Client: The target is 2,3-diketo-5-methylthio-1-phosphopentane phosphatase from Bacillota: MARRLKASGSRVIYFGDGSSDVYGASFADWVFAKSTLARFLEQNRSPYFPFTGFADALDVLRQNLDRFRDGTMQPRSTLRPHPRCRF

The starting nanobody, numbered sequentially, is: QVQLVESGGGLVQAGGSLRLSCAASGFTDSNYETYWYRQAPGKEREWVAAISSDGSYTRYADSVKGRFTISRDNAKNTVYLQMNSLKPEDTAVYYCNVLKPISPHIIVLYWGQGTQVTVSA

This is the structural model for those sequences.
């Protein structure tokens, strides 16, 4: 194909509020977090978007779709799954 | 495997019409929002139009209001952009973007390759 590999593709956005969200959030490109998840991410120095409700988080996505698509939206998640997870 | 494929672009004279399609495959339902963007050479990408999953809510950029109509056929998982009264400044690559919830915690943003629209004076 003459076009770039990213001519079609996907980005994953995770929304969470608790410790049970840590593993799922580790696979996402961007994380919206509150409550226990936000505290965990702060302790681990992992960037995230704070949010109060799903509707306001979704509006951030809608208003910035081009930046999410291009991967330039900040802050990008640095949380990654480890080969040996230590929970 | 999810794919979004834009089609319907081409060369048209000013005042003409085109209908773009964004066909989605690999989805198990129609629960997704669709957004058309465009990018002219040397310009930043700009939002054009949006449609909700059931088609009940549509939005348009001021530059295209009254000329463009977004619609969807959920039986075909296809979203359309009817472009009427085309102007040379509508010349751009048109991109389809989809926001699809796949679980209570995950939204995926999908995008297609784009389709070229060229409007000659």
């Amino acid at each position: 194909m003459a076009r770039r590999l990213k001519a079609s593709g996907s980005r994953v956005i995770y929304f969470g509020d608790g410790s049970s969200d840590v593993y799922g959030a580790s696979f996402a490109d961007w994380v919206f977090a509150k409550s226990t998840l936000a505290r965990f991410l702060e302790q681990n120095r992992s960037p995230y978007f704070p949010f109060t409700g799903f509707a306001d988080a979704l509006d951030v996505l809608r208003q910035n779709l081009d930046r999410f698509r291009d991967g330039t939206m900040q802050p990008r998640s640095t949380l990654r799954p480890h080969p040996r997870c230590r929970f | 495997q999810v794919q979004l494929v834009e089609s319907g672009g081409g060369l048209v004279q000013a005042g003409g019409s085109l209908r773009l399609s964004c066909a989605a495959s690999g989805f198990t339902d129609s629960n997704y929002e669709t957004y058309w963007y465009r990018q002219a050479p040397g310009k930043e990408r700009e939002w054009v139009a949006a449609i909700s999953s059931d088609g009940s809510y549509t939005r348009y950029a001021d530059s295209v209001k009254g000329r463009f109509t977004i619609s969807r056929d959920n039986a075909k998982n296809t979203v359309y952009l009817q472009m009427n009264s085309l102007k040379p400044e509508d010349t751009a690559v048109y991109y389809c973007n989809v926001l699809k919830p796949i679980s209570p915690h995950i939204i995926v943003l999908y995008w297609g390759q784009g389709t070229q629209v060229t409007v000659s004076a």

Consultant: Every structure here, and every verdict on whether binding rises, falls or holds, is computed rather than measured.

Client: The first step makes the binder substitutions N97→W, I106→P and Y110→W in CDR3. Is that a predicted gain, loss or neutral change?

Consultant: A gain, so this becomes the baseline. N97 only grazes target R69, whereas tryptophan lies against target L65, D66 and R69. Positions 106 and 110 keep their respective target partners, Y14 and S10. Binder L99 adds target L61, though binder Y37 leaves target L65 and binder H105 loses its backbone-to-backbone hydrogen bond with target F15. W97's broad ring plausibly helps, but no substitution is tested alone.

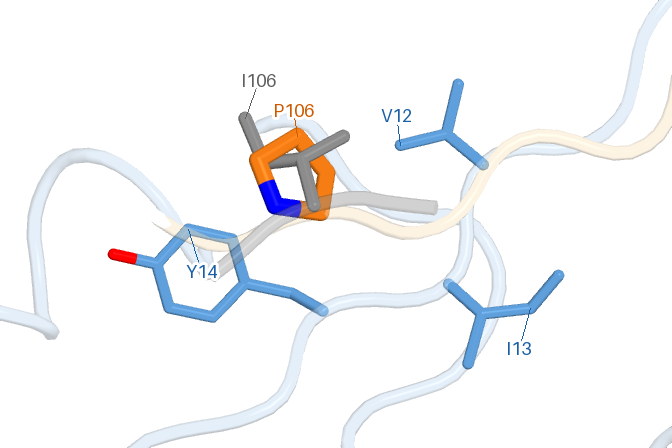
I106→P beside target V12, I13 and Y14, with the old side chain gray, the new one orange and target residues blue. Only one of the repeated predictions is pictured each time, with dashes for its possible hydrogen bonds; the discussion ignores those that don't recur across predictions.

Client: In what direction, if any, would Y35→A, L99→D and I107→D move binding?

Consultant: Sharply downward, by prediction, and no reliable complex emerges. In the baseline, Y35 in CDR1 touches target L65, L99 touches target L61 and L65, and I107 sits among target F15, F54 and L61. Shrinking one side chain and charging two probably spoils this hydrophobic cluster.

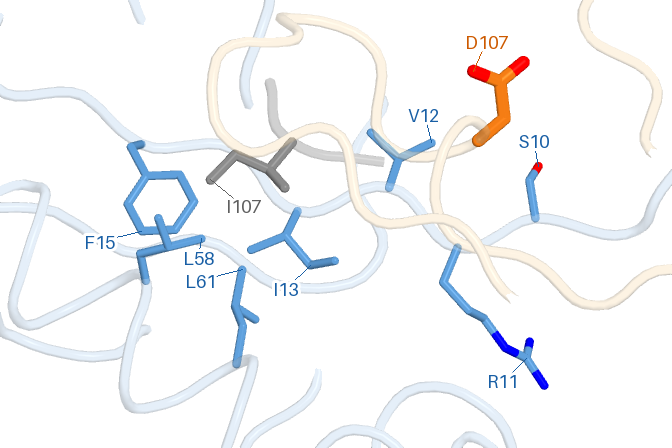
I107→D, laid onto the baseline pose, near target I13, F15, L58 and L61.

Client: Which way does binding move with E33→N, Y35→D and L109→V?

Consultant: Far down in the prediction, with no dependable pose. Asparagine lacks the charge for E33's salt bridge from CDR1 to target R62, and aspartate replaces the ring against target L65. Valine is shorter than L109, which reaches target L65, F68 and R69. Any of these could contribute.

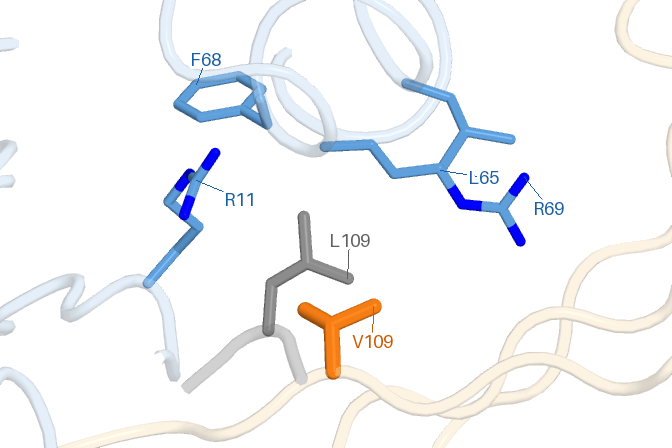
L109→V with target R11, L65, F68 and R69.

Client: How should Y35→V, I107→E and W110→Q rank against the baseline?

Consultant: Far below it in predicted binding, with the binder's placement uncertain. The rings touching target L65 and S10 both go. Glutamate also brings a charge toward target F15, F54 and L61, where shedding its water would probably be costly.

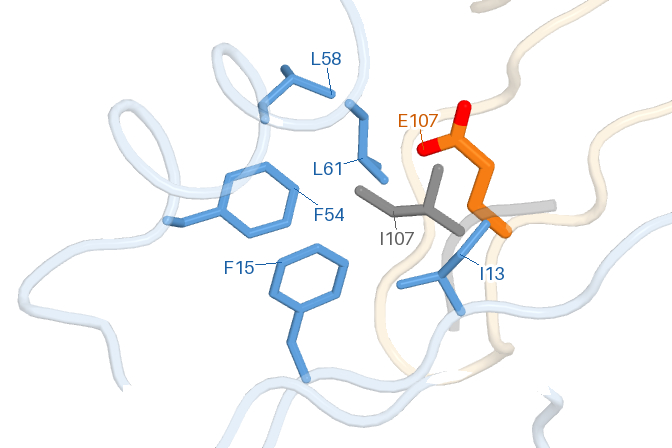
I107→E, laid onto the baseline pose, near target F15, F54 and L61.

Client: True or false: Y35→S, L99→A and L109→N would boost affinity.

Consultant: False; predicted affinity drops steeply, and no convincing complex forms. All three original side chains meet target L65. Smaller or polar replacements presumably leave that leucine and its hydrophobic neighbors poorly covered.

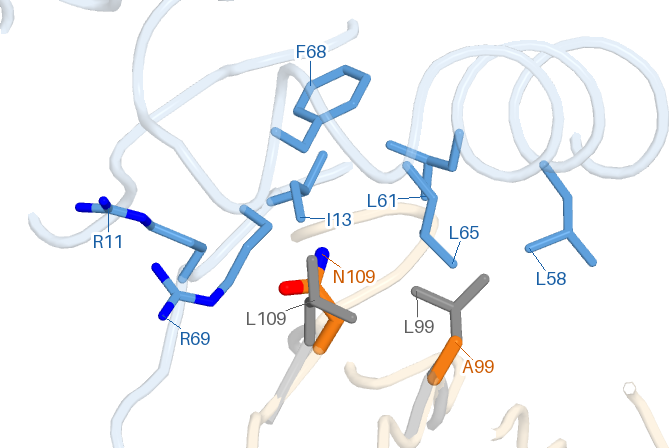
L109→N and L99→A, laid onto the baseline pose, near target L61, L65 and F68.

Client: Would you label I107→F, V108→M and L109→I a gain, a loss or neutral?

Consultant: A large predicted loss, without a trustworthy pose. In the baseline, binder I107 and L109 form backbone hydrogen bonds with target I13 and R11, pairing like a β-strand, and V108 lies between them. The replacements remain hydrophobic, so shape may matter as much as greasiness here.

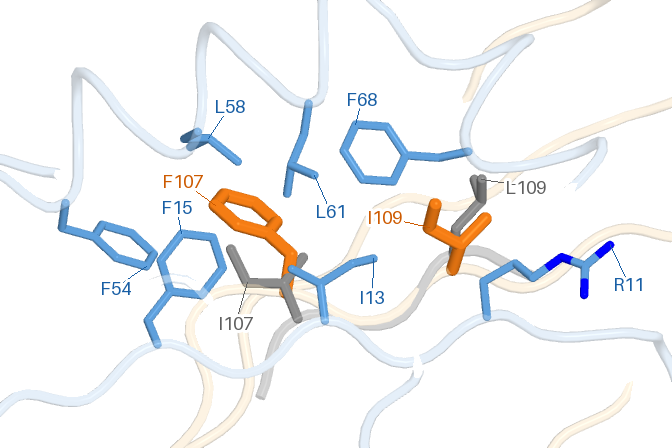
L109→I and I107→F, laid onto the baseline pose, near target R11, I13, F15 and F68.

Client: In what direction, if any, would L109→F alone move binding?

Consultant: Steeply downward, the prediction says, and the pose becomes unreliable. This time one substitution is responsible. Leucine fits against target L65, F68 and R69 while its backbone pairs with target R11. A rigid, larger ring probably cannot satisfy both arrangements.

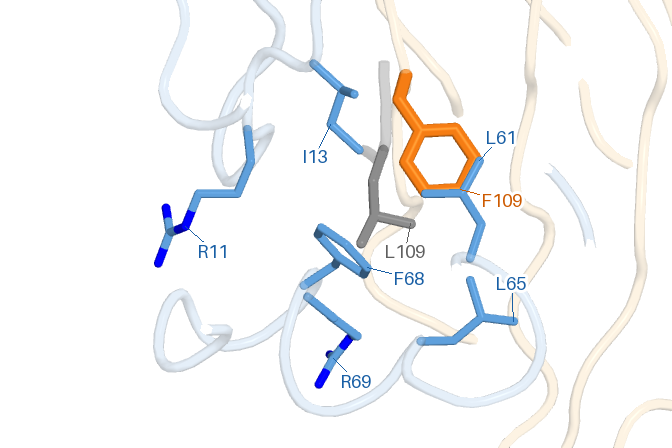
L109→F with target R11, L65, F68 and R69.

Client: Which way does Y35→D alone take binding?

Consultant: Far down, as modelled, with no settled placement. Tyrosine covers target L65, and a short, charged aspartate is a poor partner for leucine. This suggests that the contact matters, although Y35 might also support the binder's own structure.

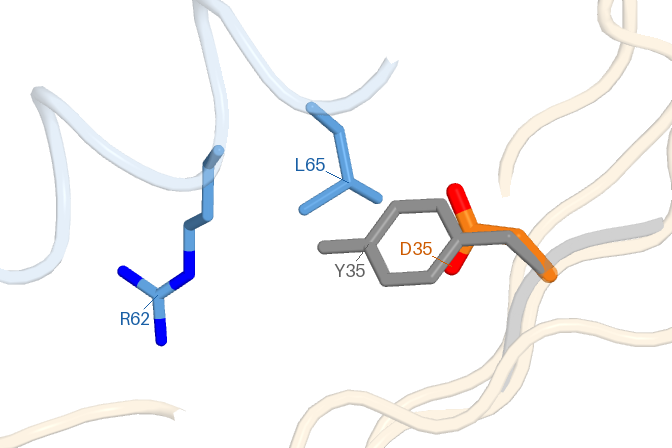
Y35→D, laid onto the baseline pose, near target R62 and L65.

Client: Where would Y35→V, H105→W and I107→R rank?

Consultant: Far below the baseline in predicted binding, with no credible pose. Binder H105 touches target Y14 and hydrogen-bonds to target D21 and the backbone of F15, a geometry tryptophan is unlikely to reproduce. Arginine brings charge to I107's hydrophobic site, and valine offers target L65 less surface.

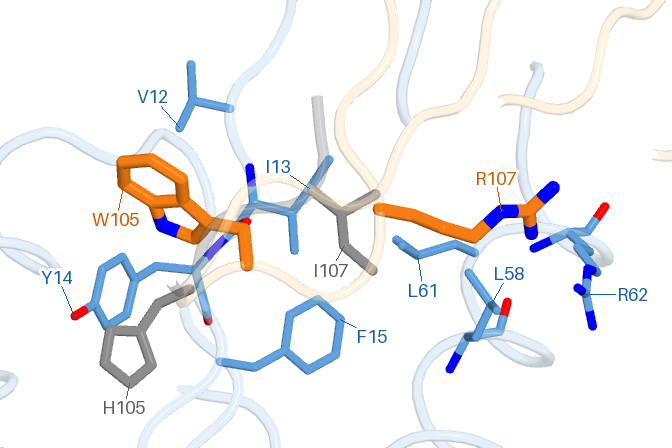
I107→R and H105→W, laid onto the baseline pose, near target Y14, F15 and L61.

Client: True or false: V108→S would raise affinity.

Consultant: False; computed affinity falls heavily, and the binder finds no firm position. V108 only brushes target S10, R11 and V12, so its contacts do not explain this. Valine favors extended backbones more than serine does and may hold this stretch of CDR3 ready to pair.

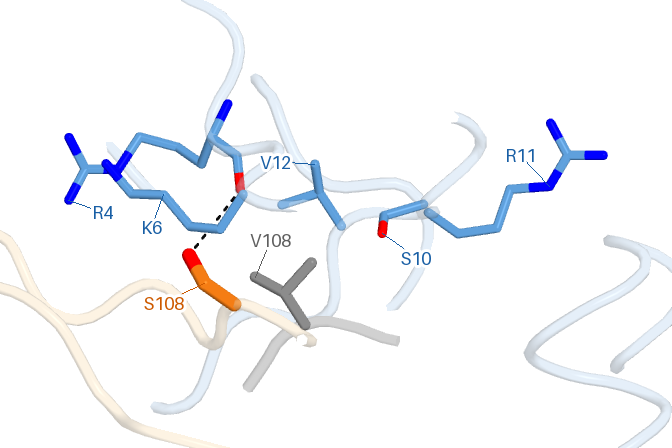
V108→S with target S10, R11 and V12.

Client: Is P106→L a gain, a loss or neutral?

Consultant: A predicted gain, and it becomes the new baseline. Leucine touches target Y14 just as proline does, but neighboring binder H105 recovers its backbone-to-backbone hydrogen bond with target F15. Removing proline's constraint probably lets the loop line up better with the target strand.

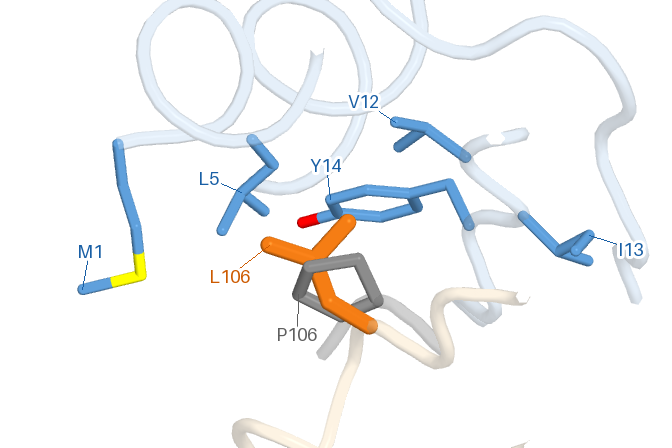
P106→L with target V12, I13 and Y14.

Client: In what direction, if any, would L99→F, P101→A and L109→I move binding?

Consultant: Strongly downward in the prediction, though a pose survives. F99 keeps target L61 but trades L65 for L58 and R62. I109 keeps its backbone bond to target R11 and touches target I13 and F68, but loses side-chain contact with R11, L65 and R69. A101 gives up proline's faint touch on target F54. Uncovering target L65 may hurt, as may the positive binder R45 approaching target R69.

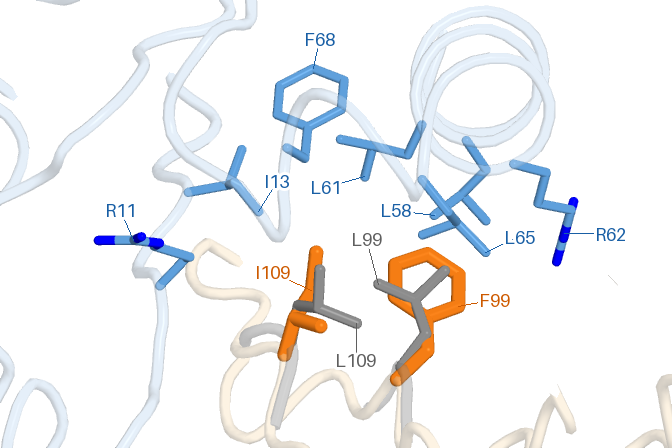
L109→I and L99→F with target I13, L58, L61, R62, L65 and F68.

Client: Which direction does binding take with L99→W, I102→L and L106→I?

Consultant: Well down, by prediction. Like phenylalanine, W99 leaves target L65 and touches L58, L61 and R62. L102 keeps contact with target L5, and I106 keeps target Y14 while adding A2. Binder L109 loses target R69, which binder R45 again approaches. The recurring shift suggests that an aromatic at 99 fits poorly, though neither step isolates it.

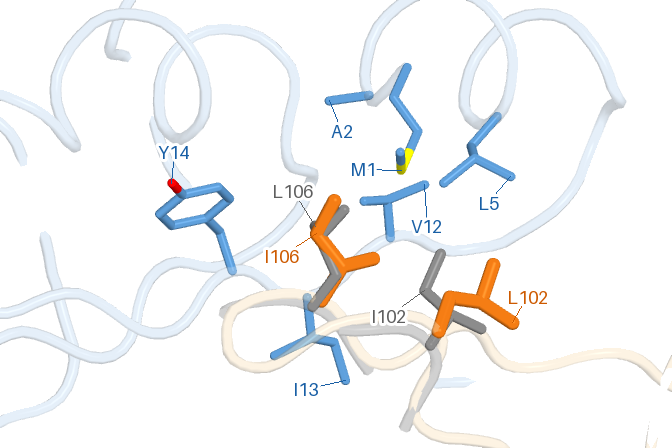
L106→I and I102→L with target A2, L5 and Y14.

Client: How should W97→Q, L109→V and W110→H rank?

Consultant: Far below the baseline in computed binding, with no reliable complex. All three shrink side chains: W97 covers target L65, D66 and R69, W110 now touches target L5 and S10, and L109 reaches target F68 and its neighbors. Lost surface is a likely cause.

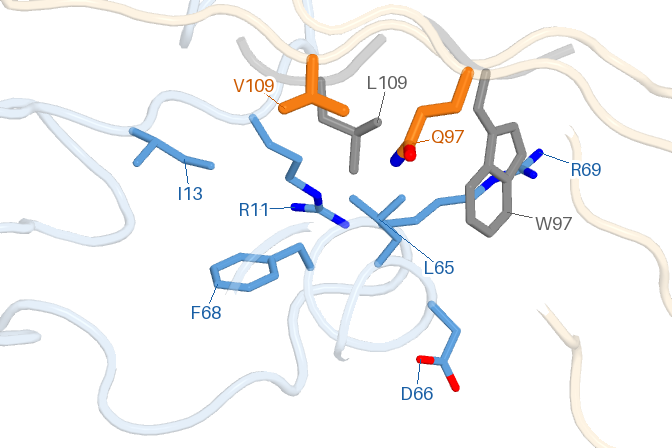
L109→V and W97→Q with target L65, D66, F68 and R69.

Client: True or false: W97→N, H105→T and I107→L would strengthen binding.

Consultant: False; predicted binding weakens greatly, leaving the pose in doubt. Asparagine restores the starting residue that hardly reaches target R69. Threonine is probably too short for histidine's bonds to target D21 and F15, and leucine alters the branching beside target F15, F54 and L61. Their separate effects are unknown.

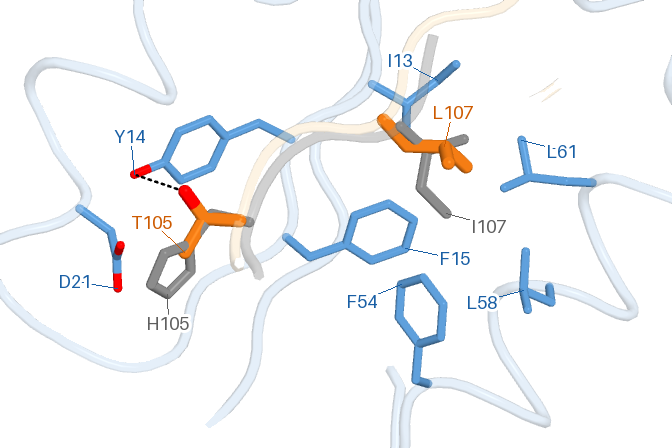
I107→L and H105→T with target Y14, F15, D21, F54 and L61.

Client: What label fits E33→M, V108→L and L109→A: gain, loss or neutral?

Consultant: A heavy predicted loss, with no dependable placement. Methionine cannot form the salt bridge to target R62, and alanine removes most of the side chain facing target L65, F68 and R69. Leucine at 108 also gives up valine's strand-favoring β-branch.

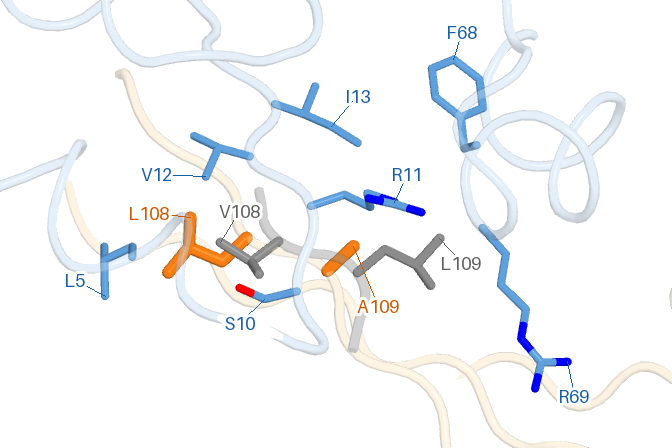
L109→A and V108→L with target S10, R11, V12, F68 and R69.

Client: In what direction, if any, would Y35→F, I107→D and L109→R move binding?

Consultant: Far downward, as predicted without a convincing pose. Phenylalanine keeps a ring for target L65, but the other substitutions put charges at hydrophobic sites, with arginine near target R11 and R69. Those seem likelier causes than the missing hydroxyl.

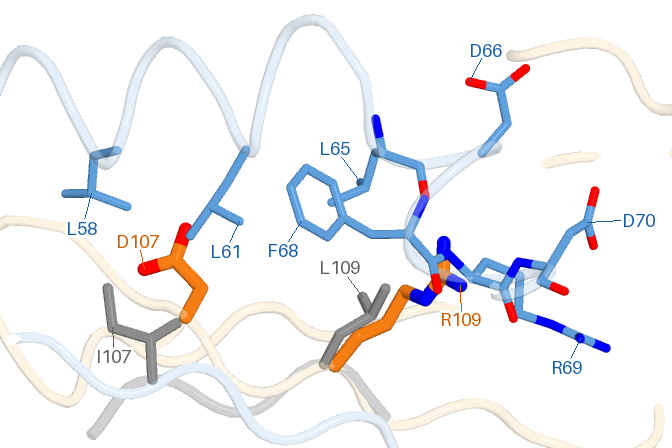
I107→D and L109→R, laid onto the baseline pose, near target L61, L65, F68 and R69.

Client: Which design comes out best?

Consultant: The baseline after P106→L, which differs from the start by N97→W, I106→L and Y110→W. It is predicted to bind better than the start, with moderate confidence in its interface: QVQLVESGGGLVQAGGSLRLSCAASGFTDSNYETYWYRQAPGKEREWVAAISSDGSYTRYADSVKGRFTISRDNAKNTVYLQMNSLKPEDTAVYYCWVLKPISPHLIVLWWGQGTQVTVSA

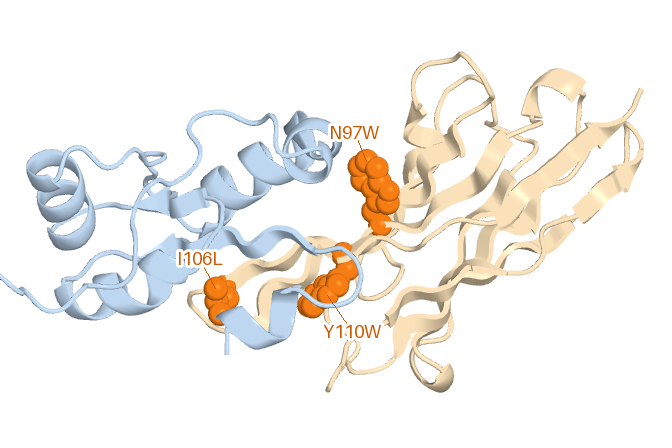
The final complex, with the target pale blue, the binder pale orange and side chains that differ from the start as orange spheres.

Client: What does this target want from a binder?

Consultant: The predictions favor a CDR3 that pairs with the target strand, through backbone bonds from binder H105, I107 and L109 to target F15, I13 and R11. Leucine suits position 106 better than proline, and valine suits 108 better than serine.

They also favor closely fitted hydrophobic side chains: binder I107 against target F15, F54 and L61, and binder Y35, W97, L99 and L109 around target L65. Binder W110 and framework W111 cover the region around target S10. The best design keeps its polar links, from binder E33 to target R62, binder R45 to target D70 and binder H105 to target D21.

The clearest things to avoid are phenylalanine at 109, aspartate at 35 and serine at 108, each damaging alone. Charges at 99, 107 or 109, aromatics at 99 and smaller residues around target L65 also look unfavorable, though that evidence comes mostly from combined substitutions.